# Designing a nanobody against a 10 kDa chaperonin

The target, a 10 kDa chaperonin from Mycoplasmatota: MLKALNDRILIRKTELEKPNEKEIYMPVLKENYYEVVEASCGQGLVEVGDIVVVKKEQLYQIYHEGKEYYVVKKDDILAKLVK

The starting nanobody: EVQLVESGGGLVQAGGSLRLFCAASGFTFSSYWMAWLRQAPGKRREWVALIYRGGFAEYADSVKDRFTISRDNAKNTVSLQMNSLKPEDTAIYFCARVDDGKPDLWGQGTQVTVSS

Modelled complex:
């Protein structure tokens, strides 16, 4: 299991890959929206499953077990969606 | 076993309401996005609503403000409240598990028929 360190949060894209003719379209949020995957350093401001807004240029991309993730400092999270 | 089972479909008059339910088993439900999709006769299956792990939802434009997706991670259920139903909502409705942005598990579906 991957855990972020030093006030960082692990997030993943909400944007779907472009479908080919064999795949069903799924709704996507705008490209600046990411889902929180691991938030040990979030201090309760964000939780796993939250949808957050970040600037792409502030992200560090990683691959782990064939899946794409991003690491971001908690201070670079601009907003989260609330109900 | 890993499965999704839909229920709650039926016949309803236009303007009416139905609530669909989906029961999940055999996997860690709270770790996945969940969705409702539908397939009308002679048409391709289309998405209806998506719910993220934390409960935020997205909807197809055609059902926005009429349908509400919700989830109960304690009961491993997803529901779809359908209000102001129209004949064009007639379809088989499928519950789907979504992983890595793609549906990877489907139920058998439940029929919804909206008469005028």

The site spans the target's loop residues K13–E17 and E21–L29, with neighbors including R12, E35, I51, K67–Y69 and L81. Numbering is sequential along each chain, not by an antibody scheme. All structures and binding effects here come from computation, not from experiment.

## L50F

Problem: The starting nanobody has no reliable pose, so the partners of L50 in CDR2 are unknown. What does L50F do?

Solution: The mutant is predicted to bind more tightly and becomes the running best. F50 lies against target L16, M26 and L29, a hydrophobic patch that plausibly suits its ring.

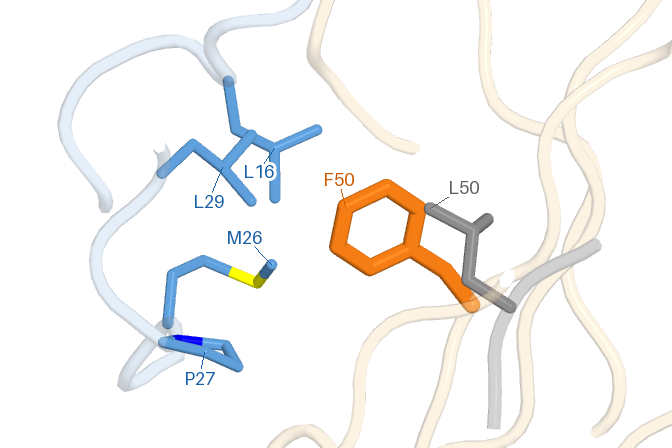
L50F near target L16, M26, P27 and L29, with the old side chain gray, the new one orange and the target blue. These views use one predicted model apiece and draw its polar contacts as dashes; only those that persist from model to model count as bonds in the text.

## E58N

Problem: E58 in CDR2 rests against target L29. How does E58N fare?

Solution: The calculation favors it, and it carries forward. N58 and F50 now meet target V28, and binder W33 reaches target E15, though binder W47 loses target Y25. A neutral amide probably suits this greasy loop better than a carboxylate.

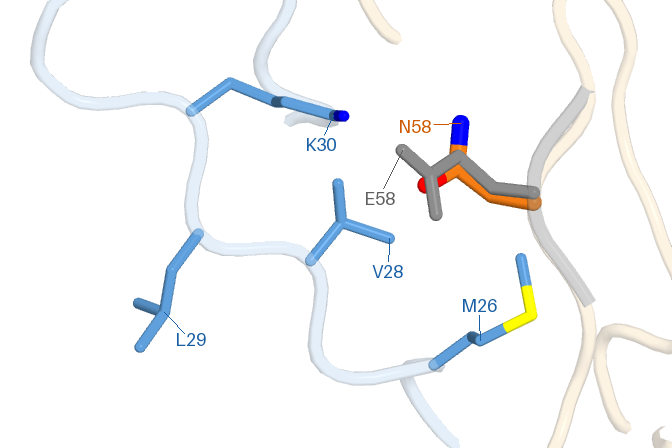
E58N beside target M26, V28, L29 and K30.

## F50Y, Y52V and P103Q

Problem: F50 touches target L16, M26 and V28. Y52 in CDR2 hydrogen-bonds to the target's T14 backbone and leans on T14 and I51. P103 in CDR3 has no steady partner. What follows from F50Y, Y52V and P103Q?

Solution: Predicted binding is far weaker, and no reliable pose remains. Valine lacks tyrosine's reach and hydroxyl, but any of the swaps could be responsible.

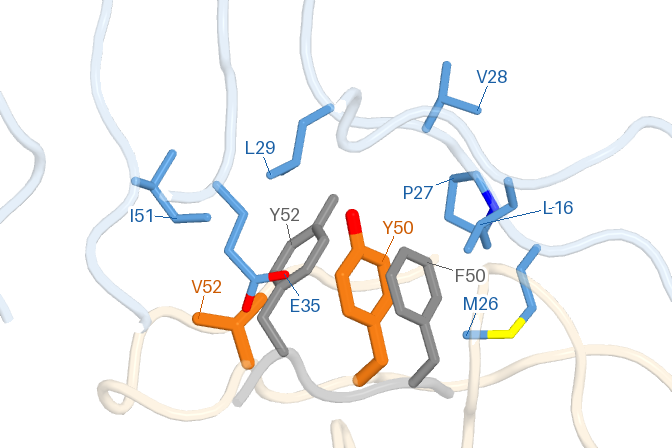
F50Y and Y52V among target L16, M26, V28, L29 and I51.

## Y52T, Y59R and D99H

Problem: Y52 holds target T14 and I51, Y59 in CDR2 grazes target M26, and D99 in CDR3 forms a salt bridge with target K67. What about Y52T, Y59R and D99H?

Solution: The calculation strongly disfavors this mutant and cannot place it confidently. Shortening residue 52 and removing the negative charge at 99 are both plausible causes.

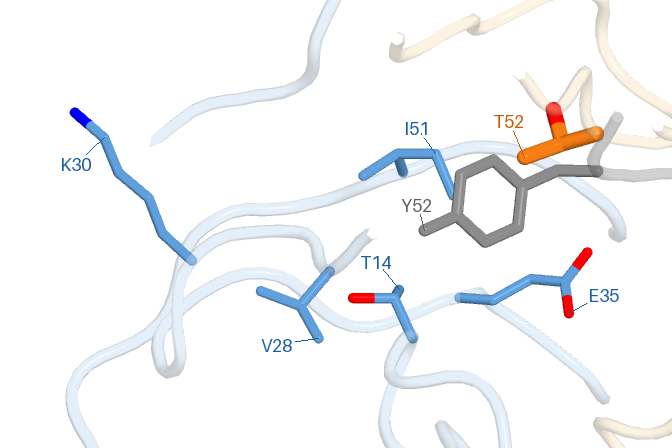
Y52T near target T14, V28, E35 and I51.

## N58S, V98I and G101T

Problem: N58 contacts target V28. In CDR3, V98 brushes target L16, and G101 shares a backbone hydrogen bond with target E17. How do N58S, V98I and G101T compare?

Solution: The mutant is predicted to bind more weakly. T101 keeps the backbone bond and adds contact with target E15–E17, I98 still only brushes L16, and S58 scarcely reaches target P27 and V28. Looser packing at 58 or the loss of a flexible glycine may be the cost.

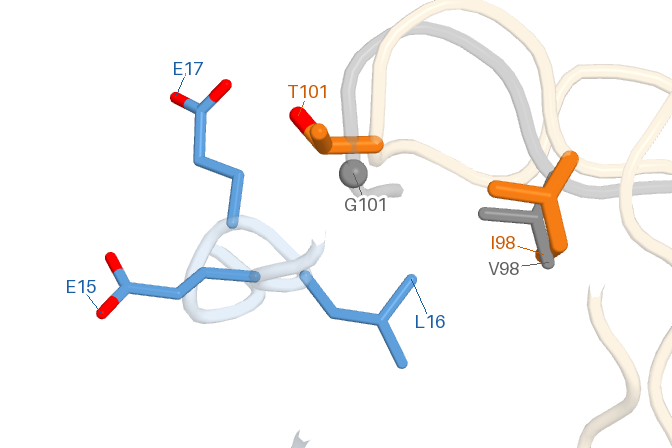
G101T and V98I beside target E15, L16 and E17.

## G55D, F56L and K102L

Problem: In CDR2, G55 skims target K83, and F56 covers target L81, V82 and K83. K102 in CDR3 forms a salt bridge with target E17. What do G55D, F56L and K102L bring?

Solution: Much weaker binding is predicted, with no dependable pose. A glycine, an aromatic ring and a charge partner go together, so their effects cannot be separated.

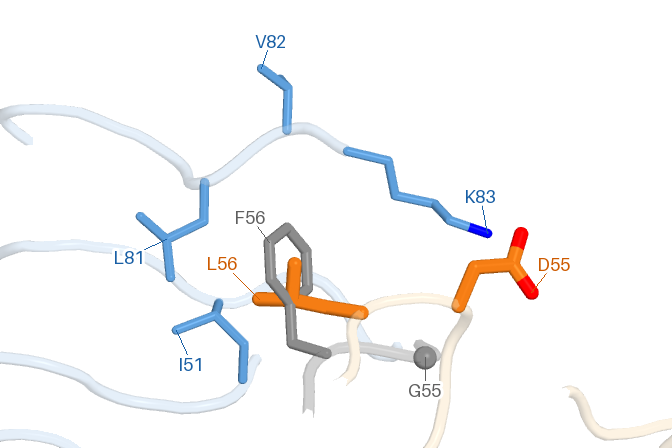
F56L and G55D near target I51, L81, V82 and K83.

## F50L

Problem: F50 sits against target L16, M26 and V28. What happens when F50L restores the original leucine, now alongside N58?

Solution: This mutant is predicted to bind more tightly and becomes the running best. L50 retains only target M26, and binder W33 loses target L16, so the contacts do not explain the gain. The preference at 50 appears to depend on residue 58, the only other difference from the start.

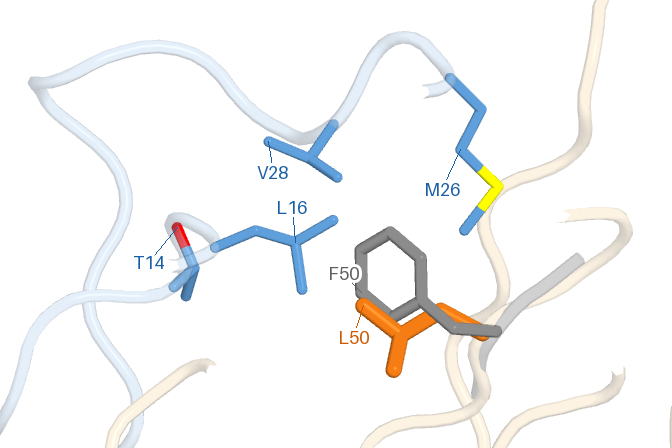
F50L near target T14, L16, M26 and V28.

## Y52Q

Problem: Y52 bonds to the target's T14 backbone and nestles among T14, L29 and I51. What is the effect of Y52Q alone?

Solution: The swap is heavily disfavored by the calculation, and the pose becomes uncertain. Glutamine can hydrogen-bond too, which suggests that tyrosine's ring and reach matter. The earlier mutants that replaced Y52 fit this reading.

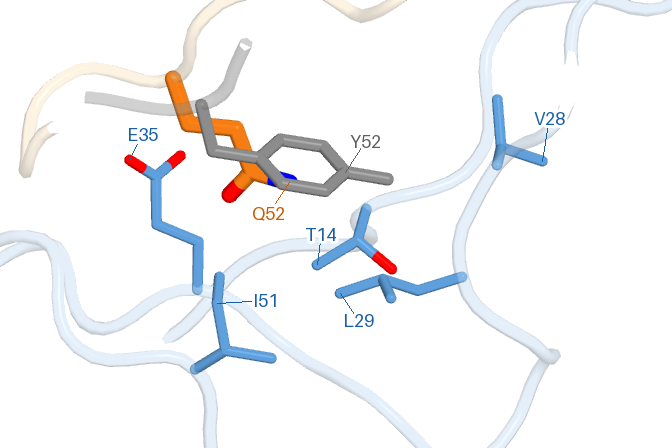
Y52Q among target T14, V28, L29, E35 and I51.

## G101R

Problem: G101 meets target E17 backbone to backbone. How does G101R fare?

Solution: Weaker binding is predicted. R101 keeps that bond, adds one to the target's E15 backbone and touches L16, but approaches the positive target K13. Binder framework residues R45 and W47 also lose their backbone bonds to target I24. Repulsion may contribute, though the neutral T101 mutant was disfavored too, so glycine itself may suit this spot.

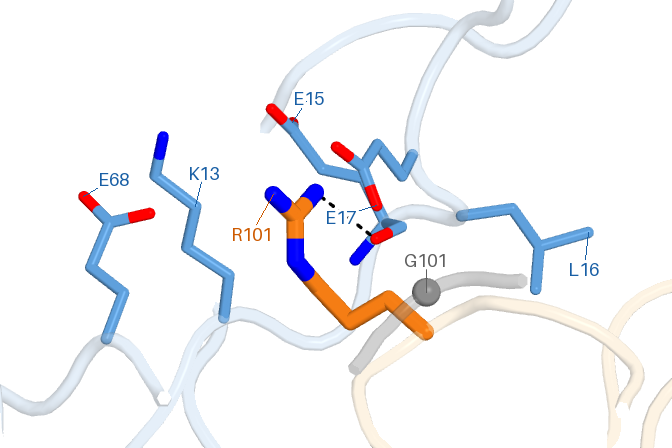
G101R beside target K13, E15, L16 and E17.

## L50I

Problem: L50 rests on target M26. What does its isomer do in L50I?

Solution: The mutant is predicted to bind far more weakly. I50 touches target L16 instead, and binder R44, R45 and E46 lose their hold on target I24, although binder R53 gains a salt bridge with target E35. Branching next to the backbone may shift how the target loop sits on the framework.

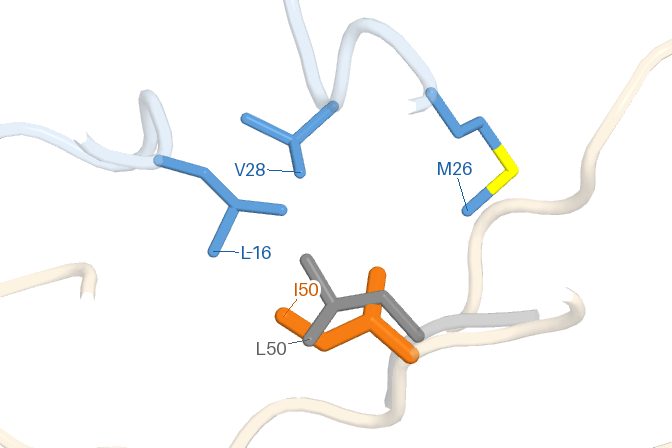
L50I near target L16, M26 and V28.

## R53Q

Problem: R53 in CDR2 lies against target E35 and bonds to it through backbone, but is close to the like-charged target R12. What does R53Q do?

Solution: The calculation disfavors it. Q53 hydrogen-bonds to R12 and keeps E35, yet binder R45 and W47 lose their backbone bonds to target I24. Arginine's attraction to E35 may outweigh its repulsion from R12.

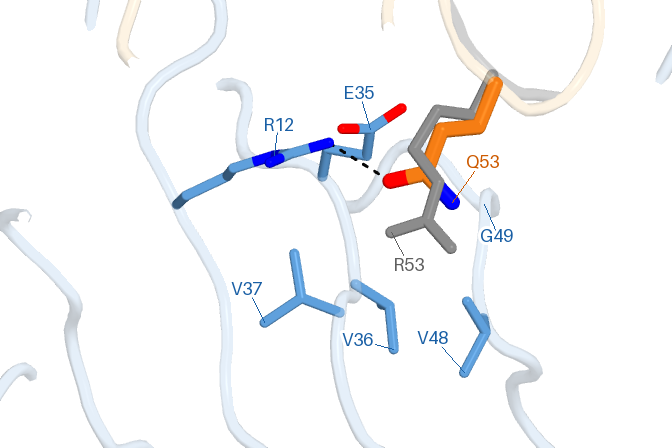
R53Q near target R12, E35, V36 and V48.

## Y52K, G54R and G55I

Problem: Y52 engages target T14, L29 and I51. In CDR2, G54 lightly touches target G49 and K83, and G55 grazes K83. What comes of Y52K, G54R and G55I?

Solution: Predicted binding falls sharply, leaving no trustworthy pose. Losing Y52 could suffice, judging by Y52Q, and replacing both glycines may also strain the loop.

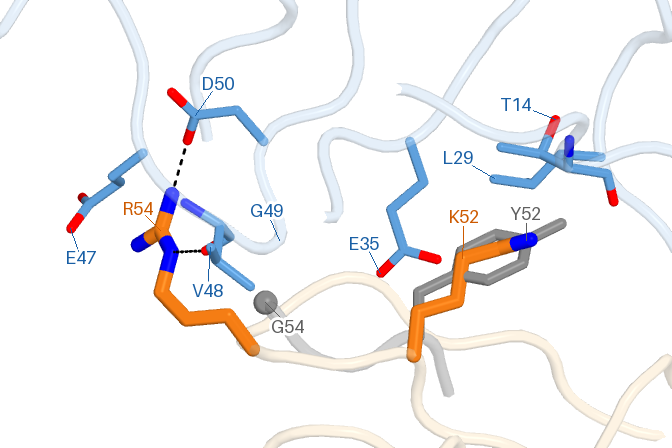
Y52K and G54R near target T14, L29, E35 and G49.

## R53Y

Problem: R53 contacts target E35, with target R12 nearby. How does R53Y compare?

Solution: It is predicted to bind more weakly. Y53 keeps the E35 contacts and adds target V48, while binder W33 loses E35. Both neutral replacements are disfavored, consistent with a useful positive charge here.

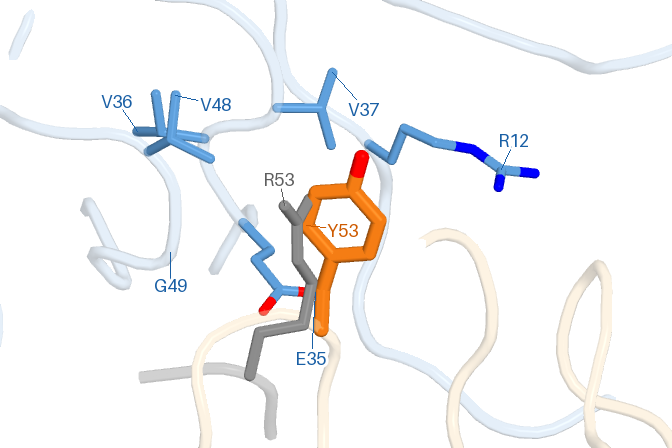
R53Y near target R12, E35, V48 and G49.

## G55R

Problem: G55 makes only glancing contact with target K83. What does G55R do by itself?

Solution: The calculation strongly disfavors this mutant. R55 still just grazes K83, and binder W47 gains target P27, but binder R44, R45 and E46 lose target I24. CDR2 may need backbone angles that glycine allows, which would also fit the mutants carrying D55 and I55.

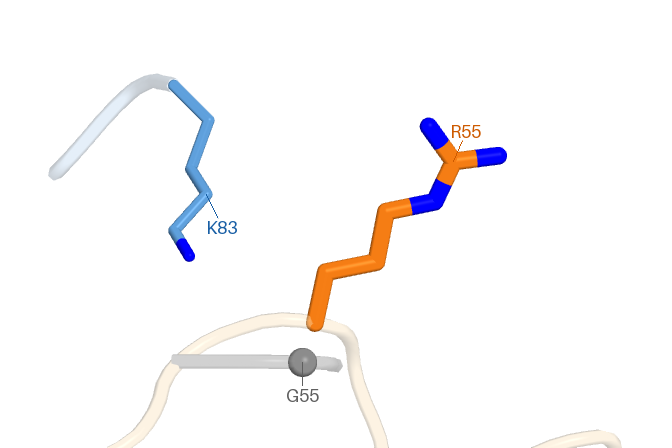
G55R beside target K83.

## Y52D, F56W and D100F

Problem: Y52 holds target T14, L29 and I51, F56 lies on target L29 and L81, and D100 in CDR3 hardly reaches target E17. What follows from Y52D, F56W and D100F?

Solution: The mutant is predicted to bind much more weakly and has no settled pose. The loss of Y52 is the likeliest cause, so little can be concluded about the new rings at 56 and 100.

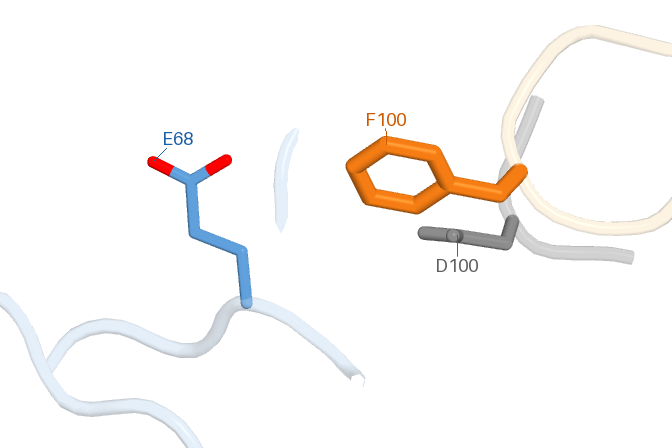
D100F near target E68, with the mutant laid onto the earlier design's pose.

## F56Y, D100W and K102R

Problem: F56 contacts target L29 and L81, D100 skims target E17, and K102 rests against E17. What do F56Y, D100W and K102R bring?

Solution: Tighter binding is predicted, and all three swaps carry forward. Y56 keeps the same partners, W100 spreads across target R12, K67, E68 and Y69, and R102 forms a salt bridge with E17. Binder R53 loses its backbone bond to target E35. The broad indole and the charge pair plausibly help, but no mutant isolates either.

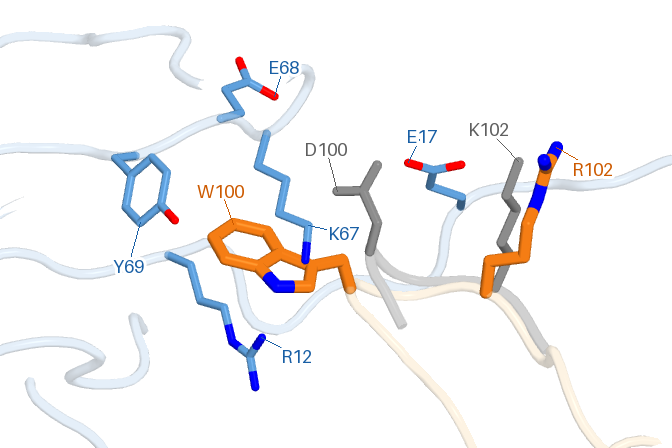
D100W and K102R among target R12, E17, K67, E68 and Y69.

## What this target wants from a binder

The best design overall differs from the start by F56Y, E58N, D100W and K102R. It has a confident modelled interface and is predicted to bind far more tightly.

Its sequence: EVQLVESGGGLVQAGGSLRLFCAASGFTFSSYWMAWLRQAPGKRREWVALIYRGGYANYADSVKDRFTISRDNAKNTVSLQMNSLKPEDTAIYFCARVDWGRPDLWGQGTQVTVSS

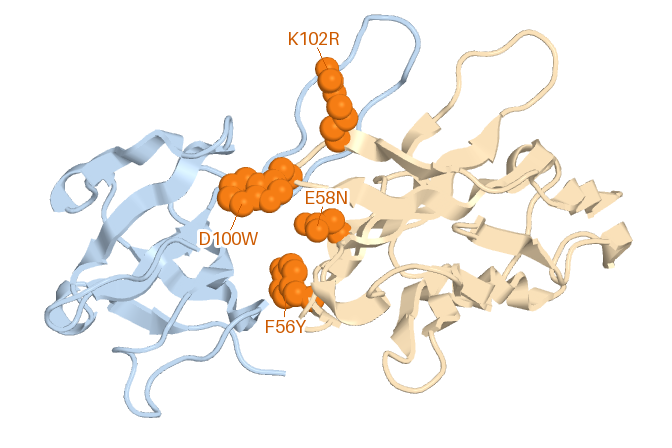
The final complex, with the target pale blue, the binder pale orange and the side chains that differ from the start as orange spheres.

In CDR2, the predictions favor tyrosine at 52, against target T14, L29 and I51, and asparagine at 58, against V28 and the L29 backbone. With N58 present, they prefer leucine at 50, on target M26. They also favor arginine at 53, beside target E35, and glycine at 55.

In CDR3, they favor glycine at 101, bonded to the target's E17 backbone. Tryptophan at 100 and arginine at 102 are supported only as a set with tyrosine at 56.

Binder W33 in CDR1 contacts target R12, T14 and E35, while framework residues R44–W47 hold target E21–M26, including backbone bonds to I24. These positions are never varied, but several disfavored swaps loosen the grip on I24 from a distance.

The predictions argue against replacing Y52, putting isoleucine at 50, neutralizing R53 or placing arginine at 55 or 101. Extra local contacts alone are a poor guide to what the calculation favors.